# Substitutions in a nanobody against a Mycobacteroides PASTA domain-containing protein

The starting design was a 122-residue nanobody (VHH), modelled with all three CDR loops against a PASTA domain-containing protein from Mycobacteroides.

Target sequence: MRTVATICVVAGLLAGCSTPAAEEGPPTPPGTTVPTVEPGVMPNLAGLQWSDVKPLLRKLGRVNVTTKEVPVNDAEQKSRIVSQDPAAGTHLEPGAKIILTFGT

Starting design: QVQLVESGGGVVQPGRSLRLSCAASGFTGRPLEMGWYRQAPGKQRELVASILTFIGSTNYADSVKGRFTISRDNSKNTMYLQMNSLKPEDTAVYYCATDGYDDEEGELYDHWGQGTQVTVSS

The predicted pose of the binder on its target:
Amino acid sequence: MRTVATICVVAGLLAGCSTPAAEEGPPTPPGTTVPTVEPGVMPNLAGLQWSDVKPLLRKLGRVNVTTKEVPVNDAEQKSRIVSQDPAAGTHLEPGAKIILTFGT
Amino acid sequence: QVQLVESGGGVVQPGRSLRLSCAASGFTGRPLEMGWYRQAPGKQRELVASILTFIGSTNYADSVKGRFTISRDNSKNTMYLQMNSLKPEDTAVYYCATDGYDDEEGELYDHWGQGTQVTVSS
Repeated sequence: MRTVATICVVAGLLAGCSTPAAEEGPPTPPGTTVPTVEPGVMPNLAGLQWSDVKPLLRKLGRVNVTTKEVPVNDAEQKSRIVSQDPAAGTHLEPGAKIILTFGT
Repeated sequence: QVQLVESGGGVVQPGRSLRLSCAASGFTGRPLEMGWYRQAPGKQRELVASILTFIGSTNYADSVKGRFTISRDNSKNTMYLQMNSLKPEDTAVYYCATDGYDDEEGELYDHWGQGTQVTVSS
């Protein structure tokens, strides 16, 4: 079996030349991760949208949630929590009052 | 007691439109999110569209974007789903759903309507 003469061409479109385009992707963008909820401890909800907040509130059990809204200029804050009361890490008793303020 | 009543379902040909309505009543607290879900035979229930009552923000499943529009009446707890350019794959039972706080229990509960059938066939 004879080896076929290989065309090594200037424009090198074919011929099985090696182009190991081991493309390293850009760094993973920083993402808002949904915090782990510990029983009886107020999580950090800042920056989360309702779809992420809702299941966390259910894991907290019996809490009394009130929502507020505040105008924001930053589009990244729209429809997201801009403040919470009580602060993250606060101990929550059953029936604790929670106030969540959303940007609008 | 919370009551959700859907209406507007039916049988239509592909490419036609339907408008679903959901009337919510009996809340002691204000619903926070209202939405439409659908379930086709043999499939899991999926979100179609939702709206946050306190800021009016909407969300849509990719399969319905540009064809379906969720809205609500600002003066009452009624929401609508305008379904345009219907396809056979939109055939499902459509459920109105909402969350809300029970002031006595302090927990966030989901409430569901009975569902309305939408059938898209030629």

Residues are numbered sequentially along each chain, not by an antibody scheme. Binder residues Leu32 and Glu33 (CDR1), Leu52 (CDR2), and Asp99 and Leu108 (CDR3) gathered around Trp50 on a target helix. Binder Phe54 and Ile55 lay against the target's strands, while CDR3 formed salt bridges with target Lys54 and Arg58 and reached target Val63 and Val65.

All structures and binding changes were computed by a predictive model, not measured. Each trial was made on the best design so far, called the template.

Trial 1. D99F+L108E altered CDR3, where Asp99 had hydrogen-bonded to target Trp50 and formed a salt bridge with target Lys54, and Leu108 had rested on the same tryptophan. The pair, when placed in the template, seemed favorable to predicted binding and was carried forward. Phe99 lay against target Trp50, Lys54 and Arg58, and Glu108 paired with that arginine, although binder Glu33 left Trp50 and binder Asp110 left Lys54. An aromatic ring may suit the tryptophan and the long hydrocarbon stems of the basic residues, but neither substitution was tested alone here.

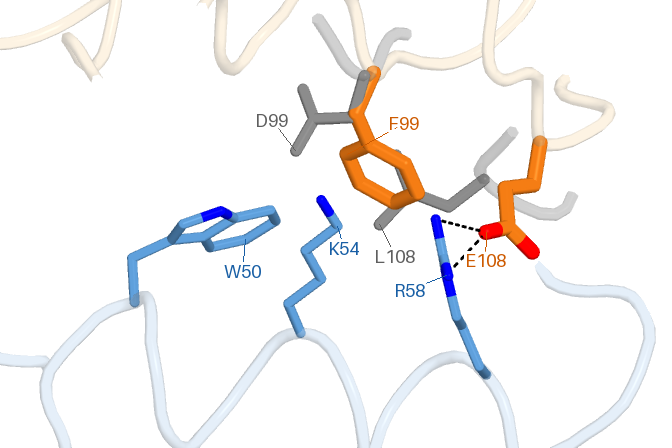
D99F+L108E with target Trp50, Lys54 and Arg58, showing old side chains in gray, new ones in orange and target residues in blue. Only one of the repeated predictions is pictured each time, with dashes for its possible hydrogen bonds; only those that persist from model to model count as bonds in the text.

Trial 2. L52F enlarged a CDR2 leucine that had contacted target Trp50. In the prediction, the variant looked like a worse binder than the template. It could not be placed on the target with confidence, so crowding beside the tryptophan is only a possible explanation.

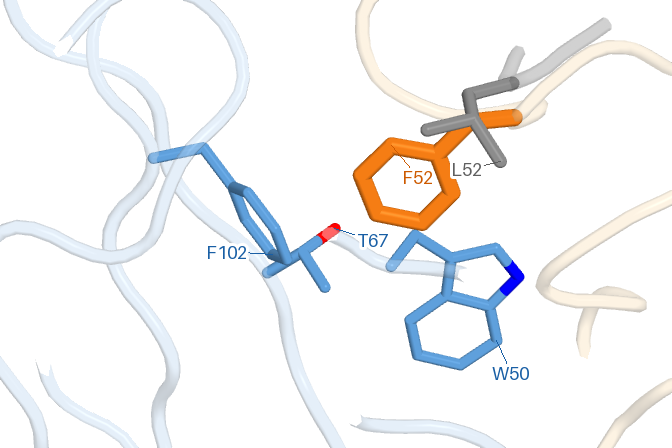
L52F with target Trp50, Thr67 and Phe102.

Trial 3. E105Y+D110R replaced two CDR3 acids: Glu105, which had grazed target Arg62, and Asp110, which had formed a salt bridge with target Arg58. Compared with the template, the pair was predicted to reduce affinity. No reliable binding arrangement emerged. Arg110 would have faced a like charge, a plausible cost that could not be separated from the effect of Tyr105.

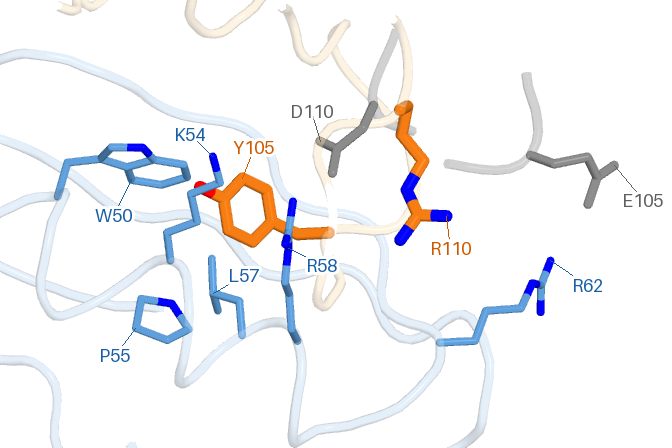
E105Y+D110R laid onto the template's pose, with target Trp50, Lys54, Pro55, Leu57, Arg58 and Arg62.

Trial 4. F54M changed the CDR2 phenylalanine that had rested on target Thr67 and Phe102. The variant's predicted affinity was lower than the template's, and its position on the target was uncertain. A flexible methionine may cover this strand surface less well than a flat ring that can meet another aromatic residue.

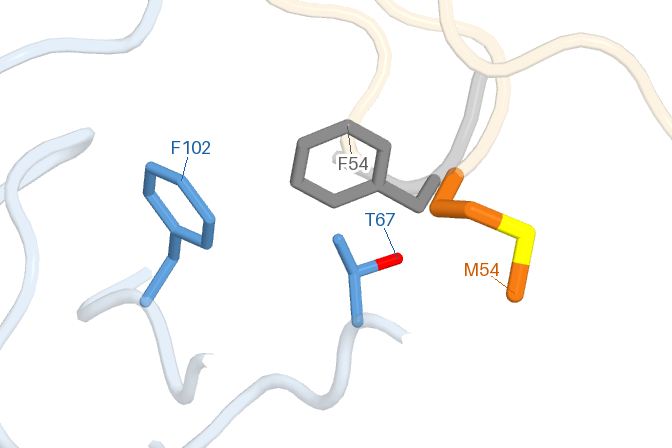
F54M laid onto the template's pose, with target Thr67 and Phe102.

Trial 5. Y101L put a smaller, aliphatic side chain in place of the CDR3 tyrosine that had contacted target Val65. The substitution seemed favorable to modelled binding and joined the template. The nanobody shifted, bringing Leu101 against target Arg62. Binder Leu32, Glu33 and Ile55 gained contact with target Val65, Trp50 and Glu69, respectively, while binder Glu108 parted from target Arg58. The benefit may have come from better seating of CDR1 and CDR2 as much as from the leucine itself.

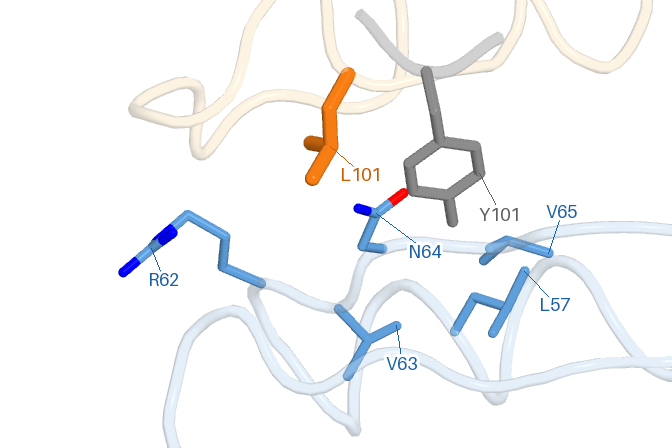
Y101L with target Leu57, Arg62, Val63, Asn64 and Val65.

Trial 6. D110W replaced the CDR3 aspartate paired with target Arg58. The modelled variant looked like a much worse binder than the template. Trp110 lay against target Lys54 and Arg58 but could form no salt bridge. Binder Leu101 moved from target Arg62 to Val65, and binder Glu104 lost a backbone hydrogen bond to that arginine. Added bulk apparently did not make up for a negative charge beside the basic helix.

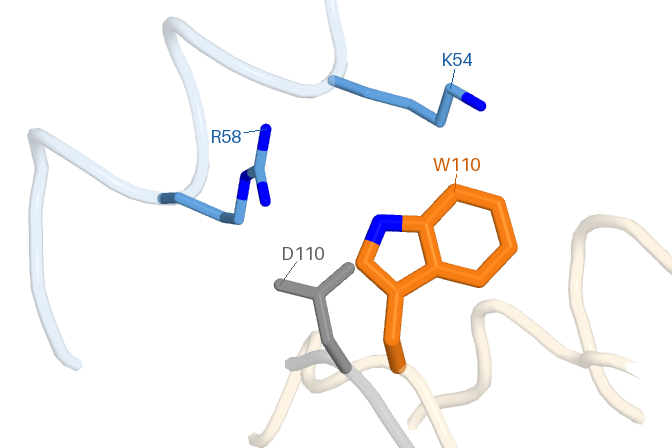
D110W with target Lys54 and Arg58.

Trial 7. E105Y+Y109I changed CDR3 residues Glu105, in marginal contact with target Arg62, and Tyr109, which had lain against target Leu57 and Arg58 and hydrogen-bonded to the backbone of target Gly61. The pair was predicted to reduce affinity sharply relative to the template. In a shifted pose, Tyr105 made a backbone hydrogen bond to target Arg62, Ile109 retained only Arg58, and binder Phe99 lost target Leu57. Isoleucine lacks the reach and hydroxyl group of tyrosine, which may have mattered, though either substitution could have been responsible.

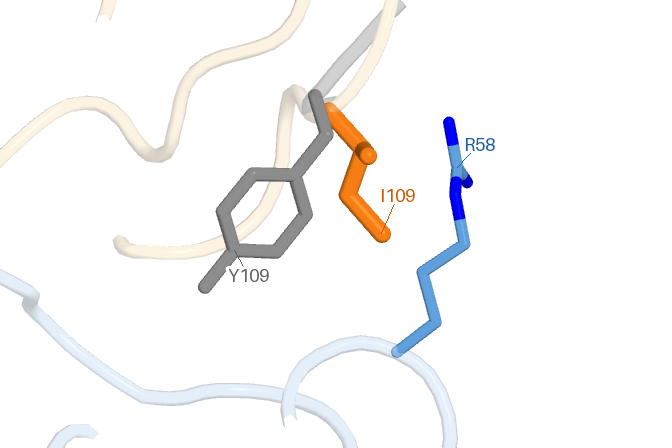
Y109I with target Arg58, the template laid onto the new pose.

Trial 8. E33L replaced a CDR1 glutamate that had lain against target Trp50 and Lys54, hydrogen-bonding to the first and forming a salt bridge with the second. The variant's computed affinity was far below the template's, and the model settled on no dependable pose. Leucine can supply neither polar interaction, which probably explains the loss.

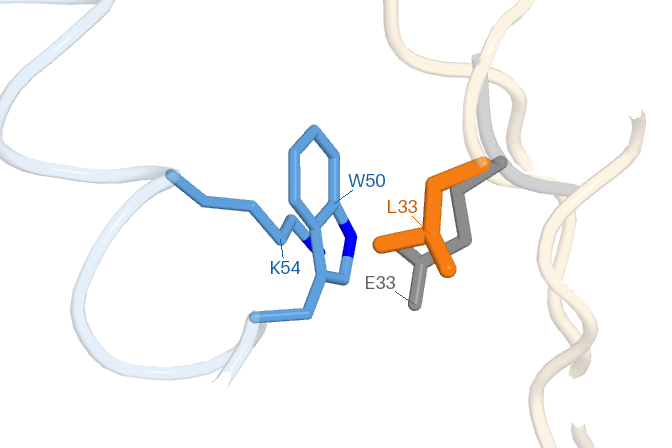
E33L laid onto the template's pose, with target Trp50 and Lys54.

Trial 9. G106Q gave a side chain to a CDR3 glycine that had only brushed target Arg62. In the template, it seemed favorable to predicted binding and was retained. Gln106 made a backbone-to-backbone hydrogen bond with target Val63 and contacted target Val65. Binder Asp102 gained a hydrogen bond to the backbone of target Thr67, and binder Asp103 bonded to target Thr66 and the Val65 backbone, while binder Leu101 and Glu104 released target Arg62. Replacing a flexible glycine may have steadied the loop along the edge of the target strand.

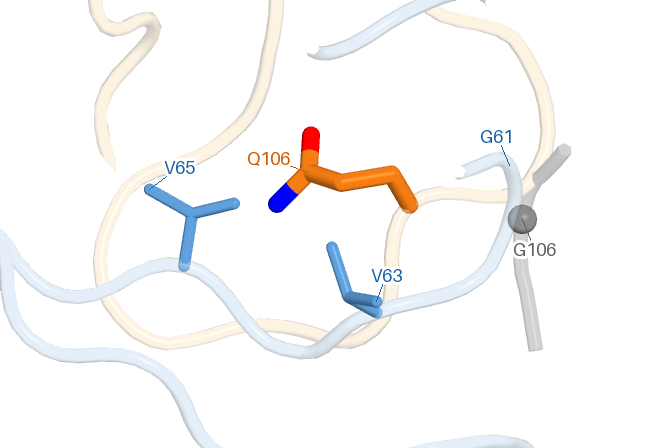
G106Q with target Gly61, Val63 and Val65, the preceding template laid onto the new pose.

Trial 10. E107I exchanged a CDR3 glutamate at the fringe of target Arg62 for a branched hydrophobic residue. As modelled, the variant looked like a much worse binder than the template. Ile107 met target Leu57 and Val65 and paired with the Val63 backbone, and neighboring CDR3 residues also gained contacts. However, the nanobody moved, and binder Leu32, Glu33 and Phe99 lost their packing against target Val65, Lys54 and Leu57, respectively. The new contacts probably displaced more valuable ones.

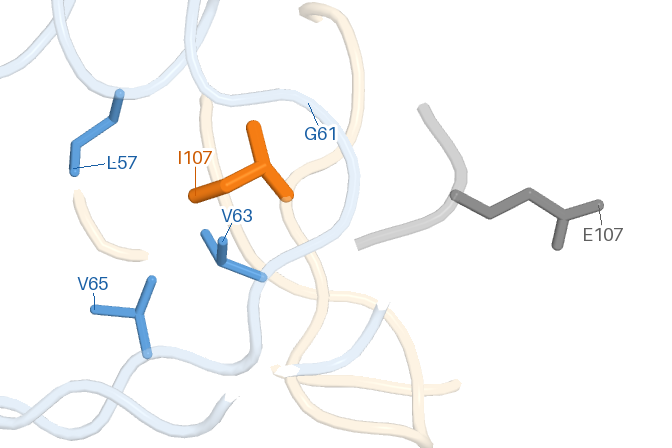
E107I with target Leu57, Gly61, Val63 and Val65, the template laid onto the new pose.

Trial 11. F99D+E105T restored the original aspartate in place of Phe99, which had spanned target Trp50, Lys54, Leu57 and Arg58. It also replaced Glu105, which by then formed a salt bridge with target Arg62 and contacted target Gly95. The pair was predicted to reduce affinity greatly compared with the template. No trustworthy pose was obtained. Loss of the ring, of the charge pair, or of both could account for the result.

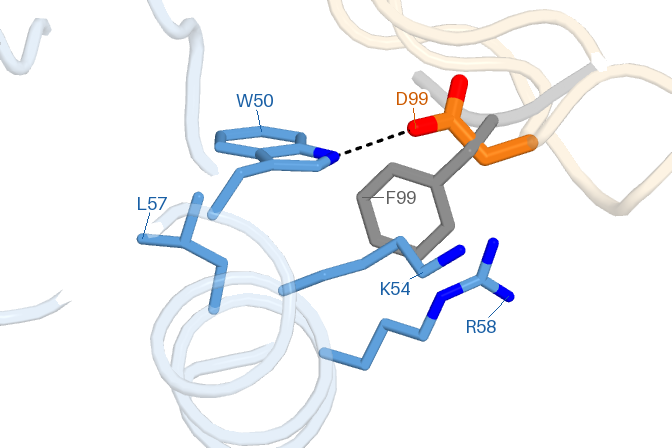
F99D with target Trp50, Lys54, Leu57 and Arg58.

Trial 12. E108L returned the starting leucine to a CDR3 position where glutamate no longer had a consistent target partner. The variant's expected affinity was much lower than the template's. Leu108 settled on target Leu57 and the pose shifted. Binder Phe99 lost that leucine, binder Leu32 lost target Val65, and binder Asp102 lost its bond to the target Thr67 backbone. A hydrophobic residue here may compete with Phe99 for the helix, so Glu108 could be useful without touching the target.

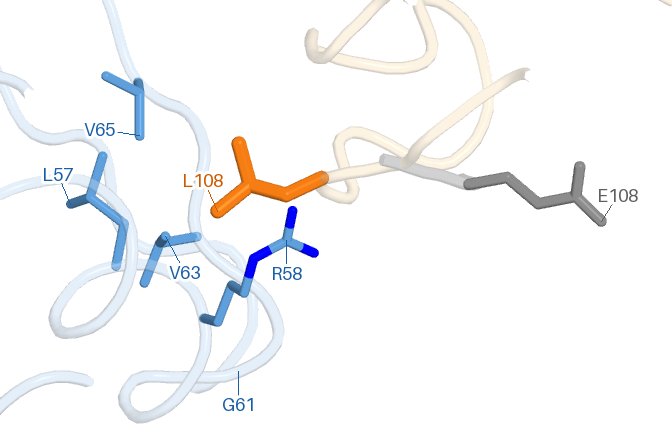
E108L with target Leu57, Arg58, Gly61, Val63 and Val65, the template laid onto the new pose.

Trial 13. L32F enlarged the CDR1 leucine lying against target Trp50 and Val65. When placed in the template, it seemed strongly unfavorable to predicted binding. Phe32 kept the same partners, but binder Phe99 lost target Trp50 and Leu57, and binder Asp102 no longer bonded to the backbone of target Thr67. The larger ring probably fitted only at its neighbors' expense.

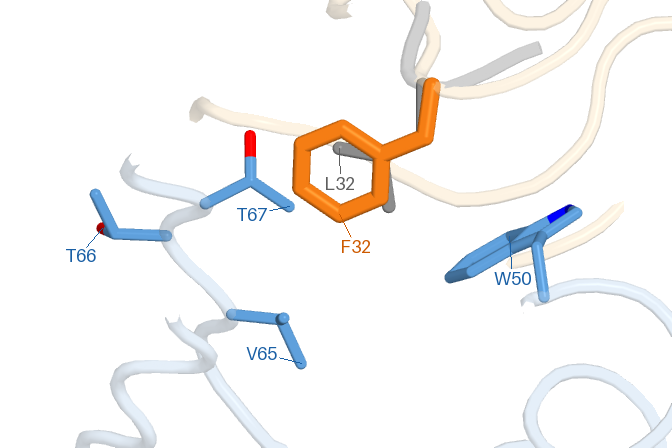
L32F with target Trp50, Val65, Thr66 and Thr67.

Trial 14. L52E introduced a charge where the CDR2 leucine had met target Trp50. The predicted variant looked like a far worse binder than the template and had no well-defined placement. Burying a carboxylate against the ring would probably be costly. Together with L52F, this suggested a need for a hydrophobic side chain of moderate size.

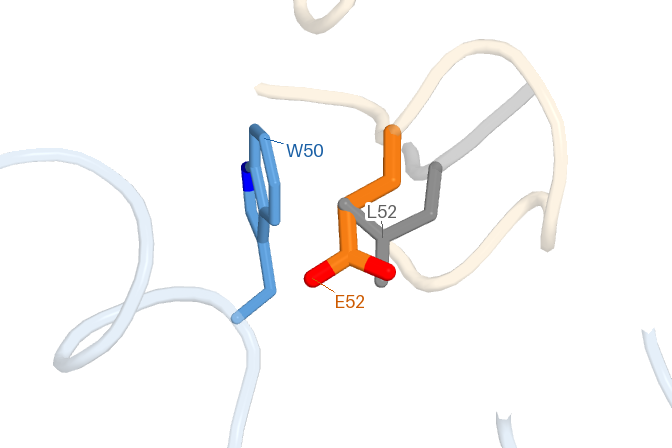
L52E with target Trp50.

Trial 15. E33V put a short, branched residue in place of the CDR1 glutamate bonded to target Trp50 and Lys54. Compared with the template, it was predicted to reduce affinity severely. The complex could not be modelled with confidence. Since valine fared like the larger leucine, the missing carboxylate was a likelier cause than size.

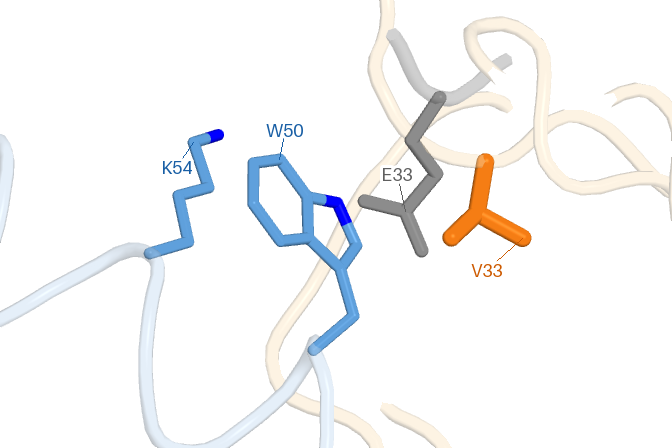
E33V with target Trp50 and Lys54.

Trial 16. E105R reversed the charge of the CDR3 glutamate that had paired with target Arg62 and touched target Gly95. The variant's modelled affinity was far lower than the template's. Arg105 found no stable partner, and binder Asp102 and Asp103 lost hydrogen bonds along target Val65 to Thr67. Repulsion from Arg62 may have loosened the loop from the strand.

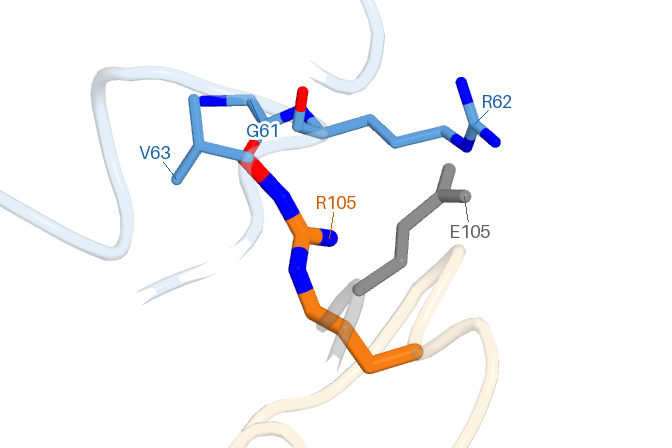
E105R with target Gly61, Arg62 and Val63, the template laid onto the new pose.

Trial 17. D103T changed the CDR3 aspartate that had paired backbones with target Val65 and hydrogen-bonded to target Thr66. In the template, it seemed unfavorable to computed binding. Thr103 kept neither bond and only skimmed target Asn64. Because even the backbone bond disappeared, the branched side chain may have changed the local shape of the loop.

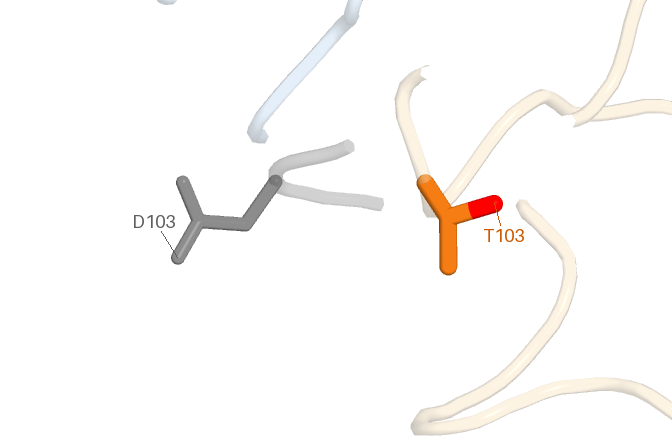
D103T, with the template laid onto the new pose and no target residue near enough to draw.

Trial 18. E105F placed an aromatic ring where the CDR3 glutamate had engaged target Arg62 and Gly95. In the model, this looked like a much worse binder than the template. Phe105 contacted target Asn64 and Gly95, but the salt bridge was gone, and binder Tyr109 no longer packed against target Gly61. As with E105R, the result pointed to the value of an acid facing Arg62.

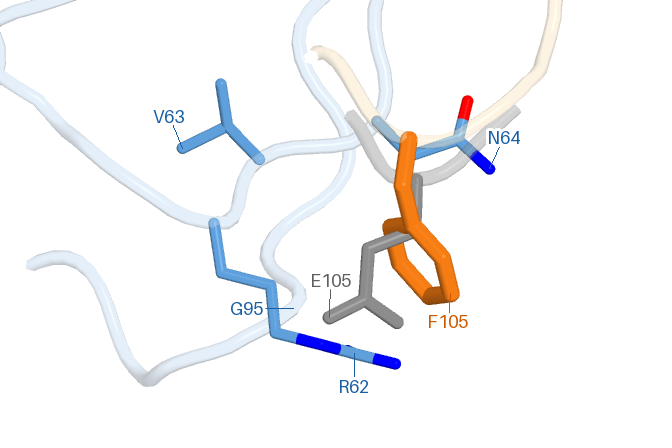
E105F with target Arg62, Val63, Asn64 and Gly95.

Trial 19. E33I substituted isoleucine for the CDR1 glutamate that had bridged target Trp50 and Lys54. It was predicted to reduce affinity greatly relative to the template, and no convincing pose resulted. Leucine, valine and isoleucine thus behaved alike, suggesting that hydrophobic contact could not replace the glutamate's hydrogen bond and salt bridge.

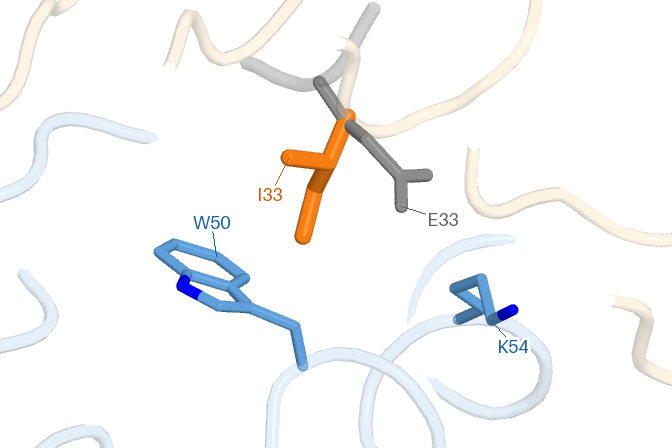
E33I with target Trp50 and Lys54.

The best design overall was that of trial 9, carrying D99F+Y101L+G106Q+L108E. It was predicted to bind far better than the starting design, and its interface was modelled with confidence.

Final design: QVQLVESGGGVVQPGRSLRLSCAASGFTGRPLEMGWYRQAPGKQRELVASILTFIGSTNYADSVKGRFTISRDNSKNTMYLQMNSLKPEDTAVYYCATFGLDDEEQEEYDHWGQGTQVTVSS

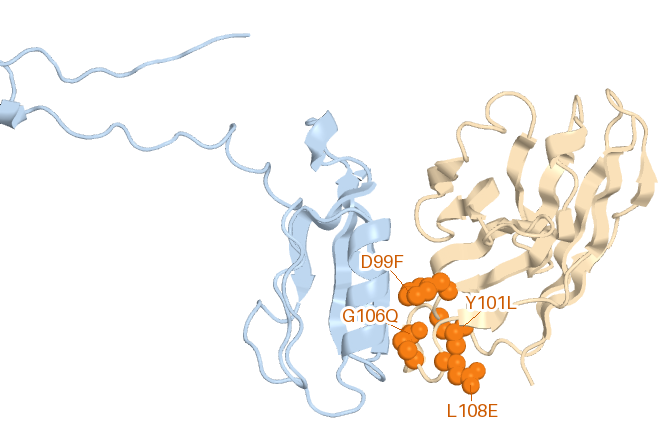
The final complex, with the target in pale blue, the binder in pale orange and side chains that differ from the start as orange spheres.

The predictions favored a binder that enclosed target Trp50 and covered its helix with closely fitted side chains. On the binder, this meant leucines at 32 and 52, an aromatic ring at 99, and glutamate at 33 to bond with target Trp50 and Lys54. Binder Tyr109 covered target Leu57 and Arg58, although neither it nor Phe99 was tested alone. On the target's strands, phenylalanine was preferred to methionine at binder position 54, beside the untested Ile55.

The predictions also favored acids at binder positions 105 and 110, facing target Arg62 and Arg58, and a CDR3 segment from Asp102 to Gln106 hydrogen-bonded along target Val63 to Thr67. Within the loop, they preferred leucine to tyrosine at 101, aspartate to threonine at 103, and glutamine to glycine at 106. They argued against larger rings at 32 or 52, an acid at 52, removal of the acids at 33, 105 or 110, and hydrophobic residues at 107 or 108, which made contacts of their own but shifted the pose and cost contacts elsewhere.